A nanobody against a DUF2283 domain-containing protein

The target was a DUF2283 domain-containing protein from Actinomycetes.

Target sequence: MRLTYDREADAAYLMVVDNIGPGEAVRQVQVPDDESAVGQFILDFDANGKLLGMEVLFASDALPASAIADAEPR

Starting nanobody: EVQLVESGGGLVQAGGSLRLSCAASGSTFSLSNSRWYRQAPGKQRELVASIISDGSTTYVDSVKGRFTISRDNAENTLYLQMNSLKPEDTAVYYCWDRPISDPNVGYWGQGTQVTVSS

Backbone model:
């Protein structure tokens, strides 16, 4: 698993696998669908319904500071 | 090569409206996970609104009820309808997209200036 952080977008990406190839992700789900939550998450699934990764929006508010500090920069 | 090009910015009085557009050109991918960001002078870039492939949207609290993100898939164009504009909305607005086909790659536009006079 790998965590990357994009400081310009304030978004993190948690890769469940070591690598996601072109075209592997085919479906997205936003969680929660309620905008009152601190963070917003976008799940990426493959054609077989397996989770490939998760994007964390508002990452500086939604993730512990130590997780962001340890993340790969994007 | 992918290019995102914003347009529709300008000077507007408080209470006015603007519609921003972001066209994806020179690209074989479709907009799918799209966002508007903004950056005011001396501040960090912040997320304003997002729309994903199934049409689900998210807004920052300060723009809820005033701004509407939408996408025209036939034109491959992202929009931001901004109503009831306030001086605090003054910023450079950037479009951004992460194609569903490659979630590790995000593309930024060059930005369009929005200035709201009091």
């Amino acid at each position: 698993m790998r965590l990357t952080y994009d400081r310009e977008a304030d978004a993190a990406y948690l890769m469940v696998v070591d690598n996601i190839g072109p075209g592997e992700a085919v479906r997205q789900v936003q969680v929660p669908d309620d905008e009152s939550a601190v963070g917003q998450f976008i799940l990426d699934f493959d054609a077989n319904g397996k989770l490939l990764g998760m994007e964390v929006l508002f990452a500086s508010d939604a993730l512990p500071a130590s997780a962001i500090a340890d993340a790969e920069p994007r | 090569e992918v290019q995102l090009v914003e347009s529709g910015g300008g000077l507007v009085q408080a209470g006015g409206s603007l519609r921003l557009s972001c066209a994806a050109s020179g690209s074989t991918f479709s907009l799918s996970n799209s966002r508007w960001y903004r950056q005011a002078p001396g501040k960090q870039r912040e997320l304003v609104a997002s729309i994903i492939s199934d049409g689900s949207t998210t807004y920052v609290d300060s723009v809820k009820g005033r701004f509407t993100i939408s996408r025209d898939n036939a034109e491959n164009t992202l929009y931001l309808q901004m109503n009831s504009l306030k001086p605090e909305d003054t910023a450079v607005y950037y479009c951004w997209d992460r194609p569903i086909s490659d979630p590790n790659v995000g593309y930024w536009g060059q930005g369009t200036q929005v200035t709201v006079s009091s």

Residues are numbered sequentially along each chain, not by an antibody scheme. All structures and binding outcomes here were computed, and none was measured in an experiment.

The starting design lay across the target's strands. Its CDR1 residues N33 and R35 met target E55, and CDR2 ran along target Q28 to Q30. In CDR3, R98 paired with target D44 and E55, while I100, S101 and P103 reached target Y13 and the stretch from I20 to Q28. Framework residues Y37, L47 and W108 together covered target E8, A9, L57 and F58. Each mutant was made from, and compared with, the best design so far, called the incumbent.

1. The first mutation was N to G at position 104 of CDR3, where the asparagine grazed target M15, I20 and R74. Predicted binding was level with the incumbent, the starting design. The glycine kept only a faint contact with target R74, and small contacts shifted elsewhere. The amide had probably contributed little.

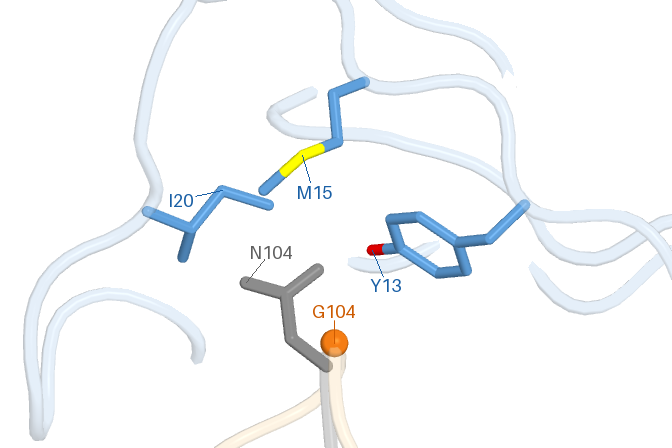
N to G at position 104 near target Y13, M15 and I20, with the old side chain gray, the new one orange and target residues blue. These views use one predicted model apiece and draw its polar contacts as dashes; the description keeps to bonds found in a majority of the models.

2. S to W at position 53 replaced a CDR2 serine that hydrogen-bonded to target Q28. The computed verdict was neutral. The tryptophan bonded to Q28 through its backbone, while binder N33 lost its bond to target E55. The large ring found no steady partner, which may explain why it added nothing.

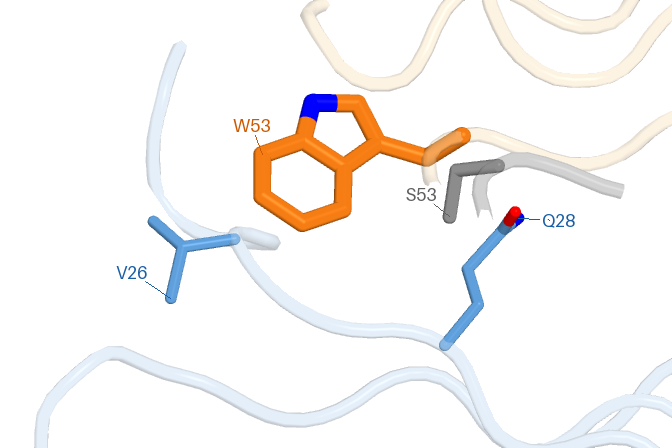
S to W at position 53, with target V26 and Q28.

3. The neighboring CDR2 aspartate, which only brushed target Q28, was changed by D to F at position 54. The mutant was predicted to perform like the incumbent. The ring rested against target R27 and Q28, and binder N33 switched its hydrogen bond from target E55 to Q28. Covering these polar side chains with an aromatic ring apparently offered little net benefit.

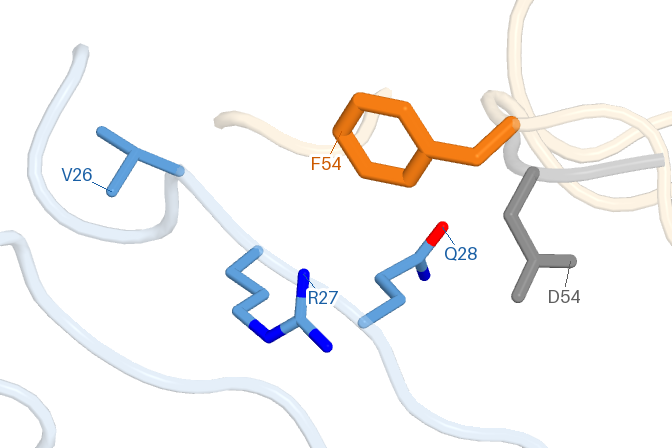
D to F at position 54, with target V26, R27 and Q28.

4. T to S at position 58 removed a methyl group from a CDR2 residue that hydrogen-bonded to target Q30 and lay against Q40 and F58. Modelled binding was preserved. The serine retained just a slight touch on Q30, so the threonine's contacts seemed dispensable, or were offset by small adjustments elsewhere.

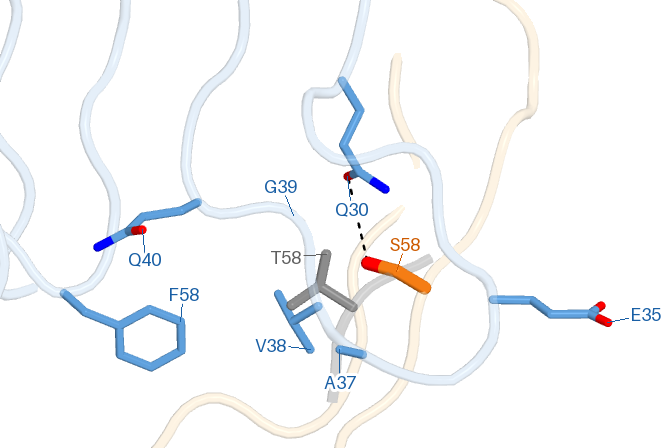
T to S at position 58, with target Q30, E35, A37, V38, G39, Q40 and F58.

5. In CDR3, S to A at position 101 altered a residue joined to target G23 by a hydrogen bond between backbones. Predicted binding stayed flat. The alanine merely skimmed target G21 to G23, but binder T58 gained a bond to target Q40, and the backbone of binder N104 gained one to R74. These may have compensated.

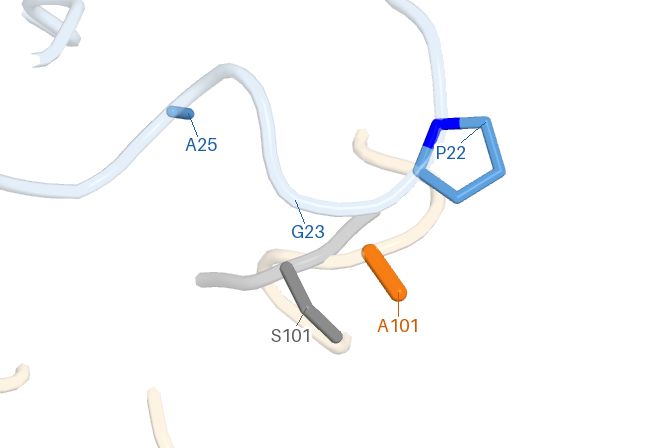
S to A at position 101, with target P22, G23 and A25.

6. I to K at position 100 put a charge in place of a CDR3 isoleucine that nestled against target V26, R27 and Q28. The prediction showed neither gain nor loss. The lysine gave up that packing and took over the backbone bond to target G23 from binder S101, while binder P103 moved from target Y13 to G21. The loop seemed able to settle in more than one way.

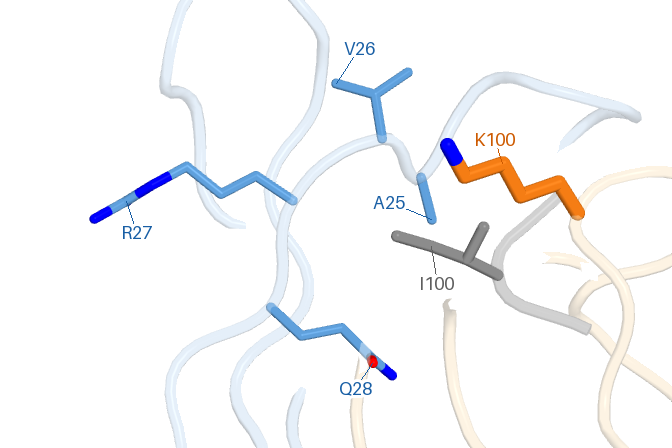
I to K at position 100, with target A25, V26, R27 and Q28.

7. T to Q at position 57 lengthened a CDR2 residue whose backbone hydrogen-bonded to target Q30. In the model, the binder did about as well as the incumbent. The glutamine was left in marginal contact with Q30, suggesting that the bond had carried little weight.

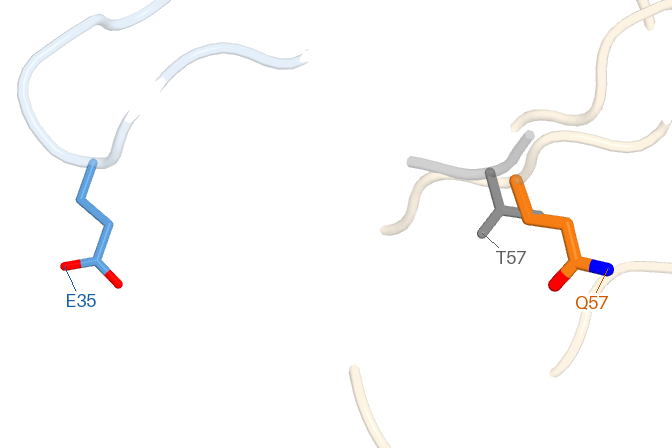
T to Q at position 57, with target E35.

8. R to L at position 98 replaced the CDR3 arginine that formed salt bridges with target D44 and E55. Predicted binding was diminished, and the incumbent was retained. The mutant could not be placed on the target with confidence, so no new contacts could be described. Leucine is shorter and uncharged, and it probably left both carboxylates without a partner that had helped to locate the binder.

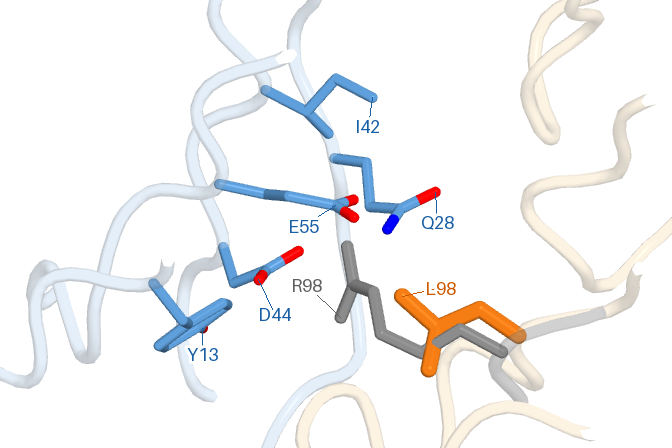
R to L at position 98, with target Y13, Q28, I42, D44 and E55.

9. I to L at position 52 moved the branch point of a CDR2 side chain that sat against target Q28, V29, Q30 and I42. Computed binding was essentially unchanged. The leucine kept Q30 and I42 but lost the other two, and binder T57 lost its backbone bond to Q30. Either aliphatic shape appeared adequate for this patch.

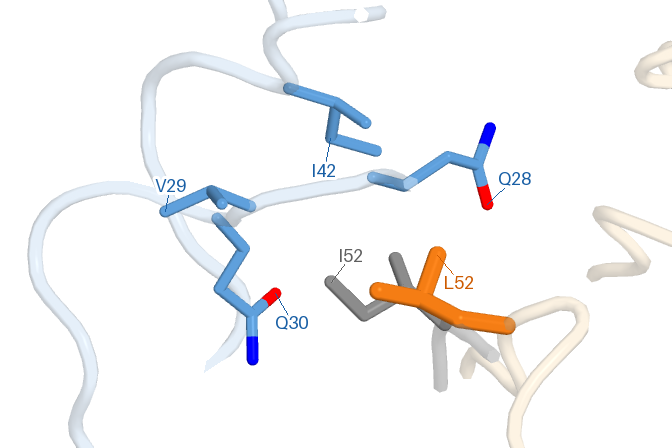
I to L at position 52, with target Q28, V29, Q30 and I42.

10. P to F at position 103 enlarged a CDR3 residue that leaned on target Y13 and I20. The predicted result was a draw. The phenylalanine kept both contacts and reached target A25, but binder I100 drew away from target R27 and Q28, and binder R98 came near the like-charged target R74. Gains and costs may have cancelled.

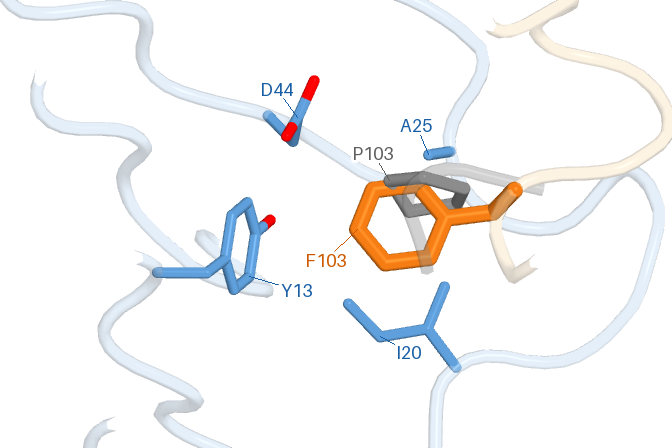
P to F at position 103, with target Y13, I20, A25 and D44.

11. I to V at position 100 shortened by one carbon the side chain lying along target V26, R27 and Q28. This binder was expected to match the incumbent. The valine held V26 and Q28 and lost R27. Together with the lysine mutant, it suggested that the position made few demands.

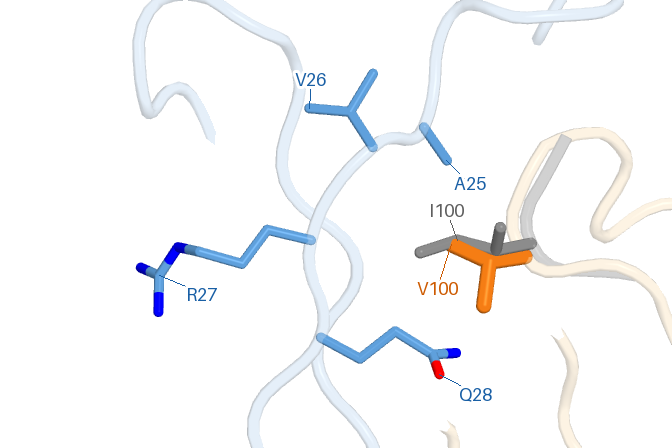
I to V at position 100, with target A25, V26, R27 and Q28.

12. In CDR1, N to Y at position 33 replaced an asparagine hydrogen-bonded to target E55. Predicted binding was maintained. The tyrosine exchanged that bond for packing against target I42, while binder I52 and S56 lost contact with target Q30. The nonpolar contact plausibly made up for the polar one.

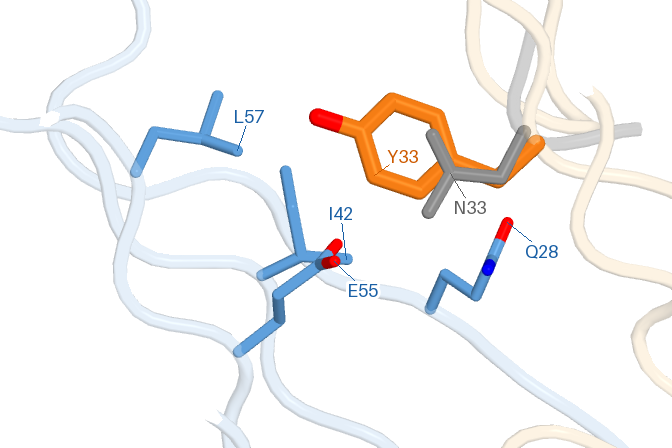
N to Y at position 33, with target Q28, I42, E55 and L57.

13. T to R at position 57 introduced a positive charge where the threonine's backbone bonded to target Q30. Modelled binding moved neither up nor down appreciably. The arginine just reached target Q30 and E35 and formed no salt bridge. Like glutamine, it probably stayed too peripheral to matter.

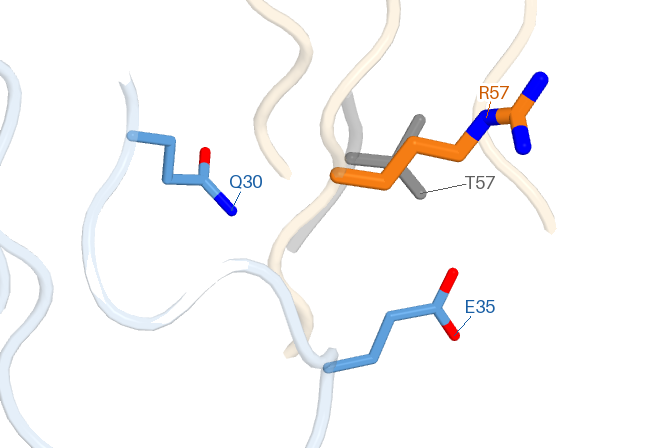
T to R at position 57, with target Q30 and E35.

14. P to A at position 103 removed the ring that contacted target Y13 and I20. The computed verdict was again neutral. The alanine retained Y13 alone. Since both larger and smaller residues were tolerated, neither the proline's rigidity nor its exact size seemed essential.

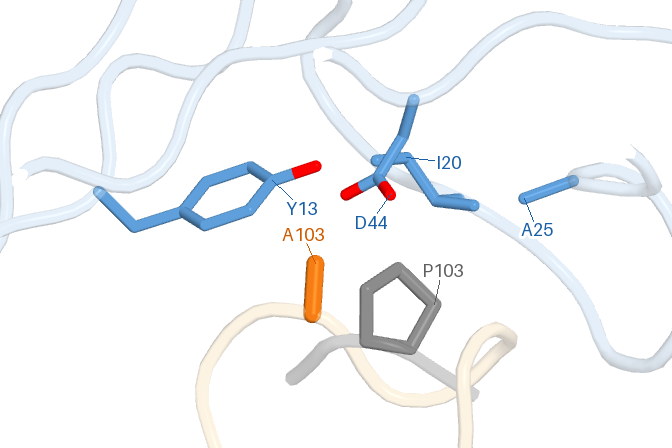
P to A at position 103, with target Y13, I20, A25 and D44.

15. G to Q at position 106 added a side chain to a CDR3 residue that had no lasting contact with the target. The mutant was predicted to equal the incumbent. The glutamine hydrogen-bonded to target D6, and binder N104 gained bonds to target I20 and R74. However, binder R98 lost its salt bridge to target D44 and approached R74, which may have consumed any benefit.

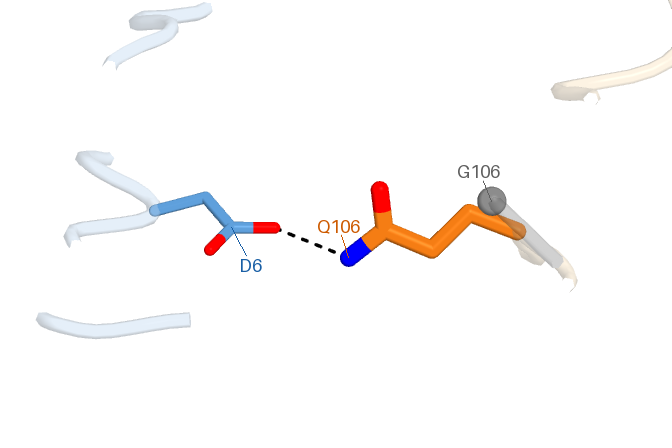
G to Q at position 106, with target D6.

16. R to H at position 35 replaced the CDR1 arginine that formed a salt bridge with target E55. Predicted binding was enhanced, and this mutant became the incumbent. The histidine lay against target L57, binder W96 came into contact with target A9 and A11, and binder N33 bonded to target Q28. A few contacts with target Q30 and V26 were lost. Because binder R98 already paired with E55, a second arginine may have been unnecessary, and the compact ring may have let W96 settle onto the target.

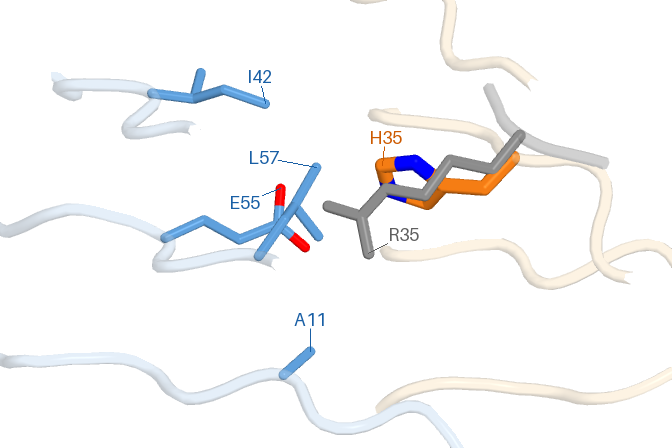
R to H at position 35, with target A11, I42, E55 and L57.

17. With H35 carried forward, G to D at position 106 placed an acid at the CDR3 site where glycine made no steady contact. Predicted binding rose greatly, and the double mutant became the incumbent. The aspartate formed a salt bridge with target R74, although it also lay near the like-charged target D6. Binder N33 and S53 settled against target Q28 and binder W96 against E55, while H35 left target L57. The new ion pair probably secured CDR3 and outweighed the repulsion. Glutamine could not have formed it, though that residue had been tested with R35 still present, so charge was not the only difference.

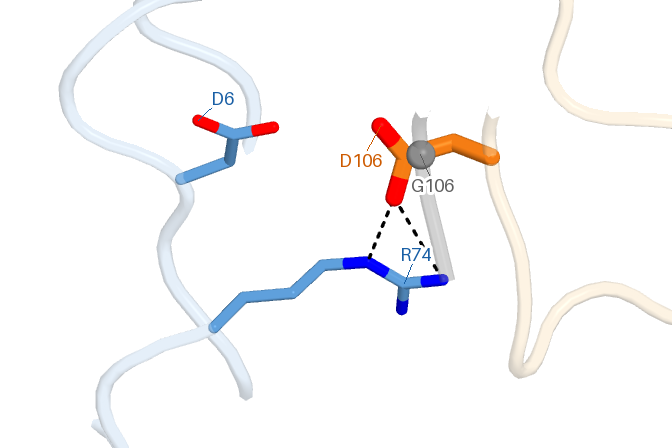
G to D at position 106, with target D6 and R74.

18. In the design bearing H35 and D106, S to A at position 50 removed the hydroxyl from a CDR2 residue in light contact with target Q30, Q40 and L57. The computed verdict was a large loss, and the mutation was discarded. The alanine made no lasting target contact. Binder Y37 lost its hydrogen bond to the backbone of target A9, and binder W96 also left A9, although H35 regained target L57. The serine's own faint contacts did not explain so large an effect. Its hydroxyl may have supported the arrangement of neighboring side chains.

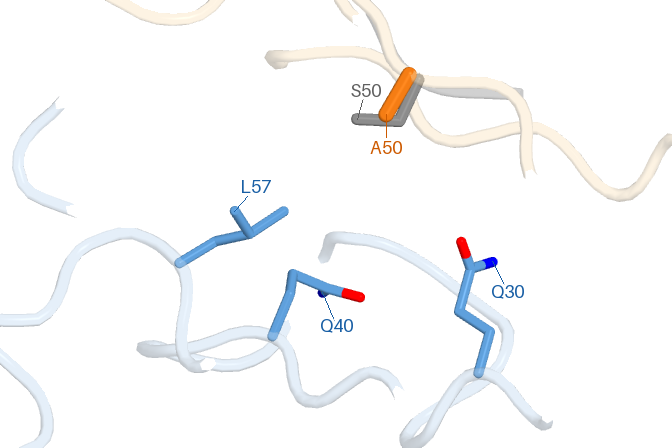
S to A at position 50, with target Q30, Q40 and L57.

The best design was mutant 17, which combined R to H at position 35 with G to D at position 106. It was predicted to bind far better than the starting design, and its interface was modelled with confidence.

Final sequence: EVQLVESGGGLVQAGGSLRLSCAASGSTFSLSNSHWYRQAPGKQRELVASIISDGSTTYVDSVKGRFTISRDNAENTLYLQMNSLKPEDTAVYYCWDRPISDPNVDYWGQGTQVTVSS

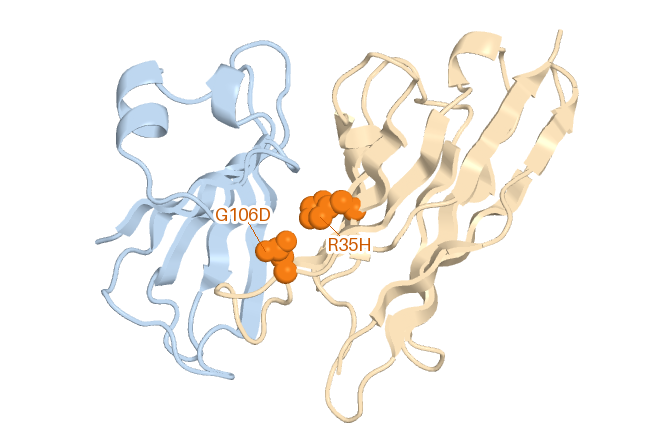
The final complex, with the target pale blue, the binder pale orange and the side chains that differ from the start as orange spheres.

For this target, the predictions favored two charged anchors in the binder: an arginine at 98 to bridge target D44 and E55, and an aspartate at 106 to pair with target R74. They preferred histidine to arginine at binder position 35, and serine to alanine at 50. In the final model, binder Y37, W96 and W108 surrounded target A9, binder R45 paired with target E8, and binder L47 and V60 covered target F58. These aromatic, basic and aliphatic residues were never varied, so their importance was inferred from contacts alone.

Binder positions 33, 52, 53, 58, 100, 101 and 103 also lined the interface, but they accepted every substitution tried in the starting design, as did 54, 57 and 104. Extra bulk at these sites brought no predicted gain. The changes to avoid, according to the predictions, were exchanging R98 for an uncharged aliphatic residue and removing the hydroxyl of S50, however slight its contact with the target appeared.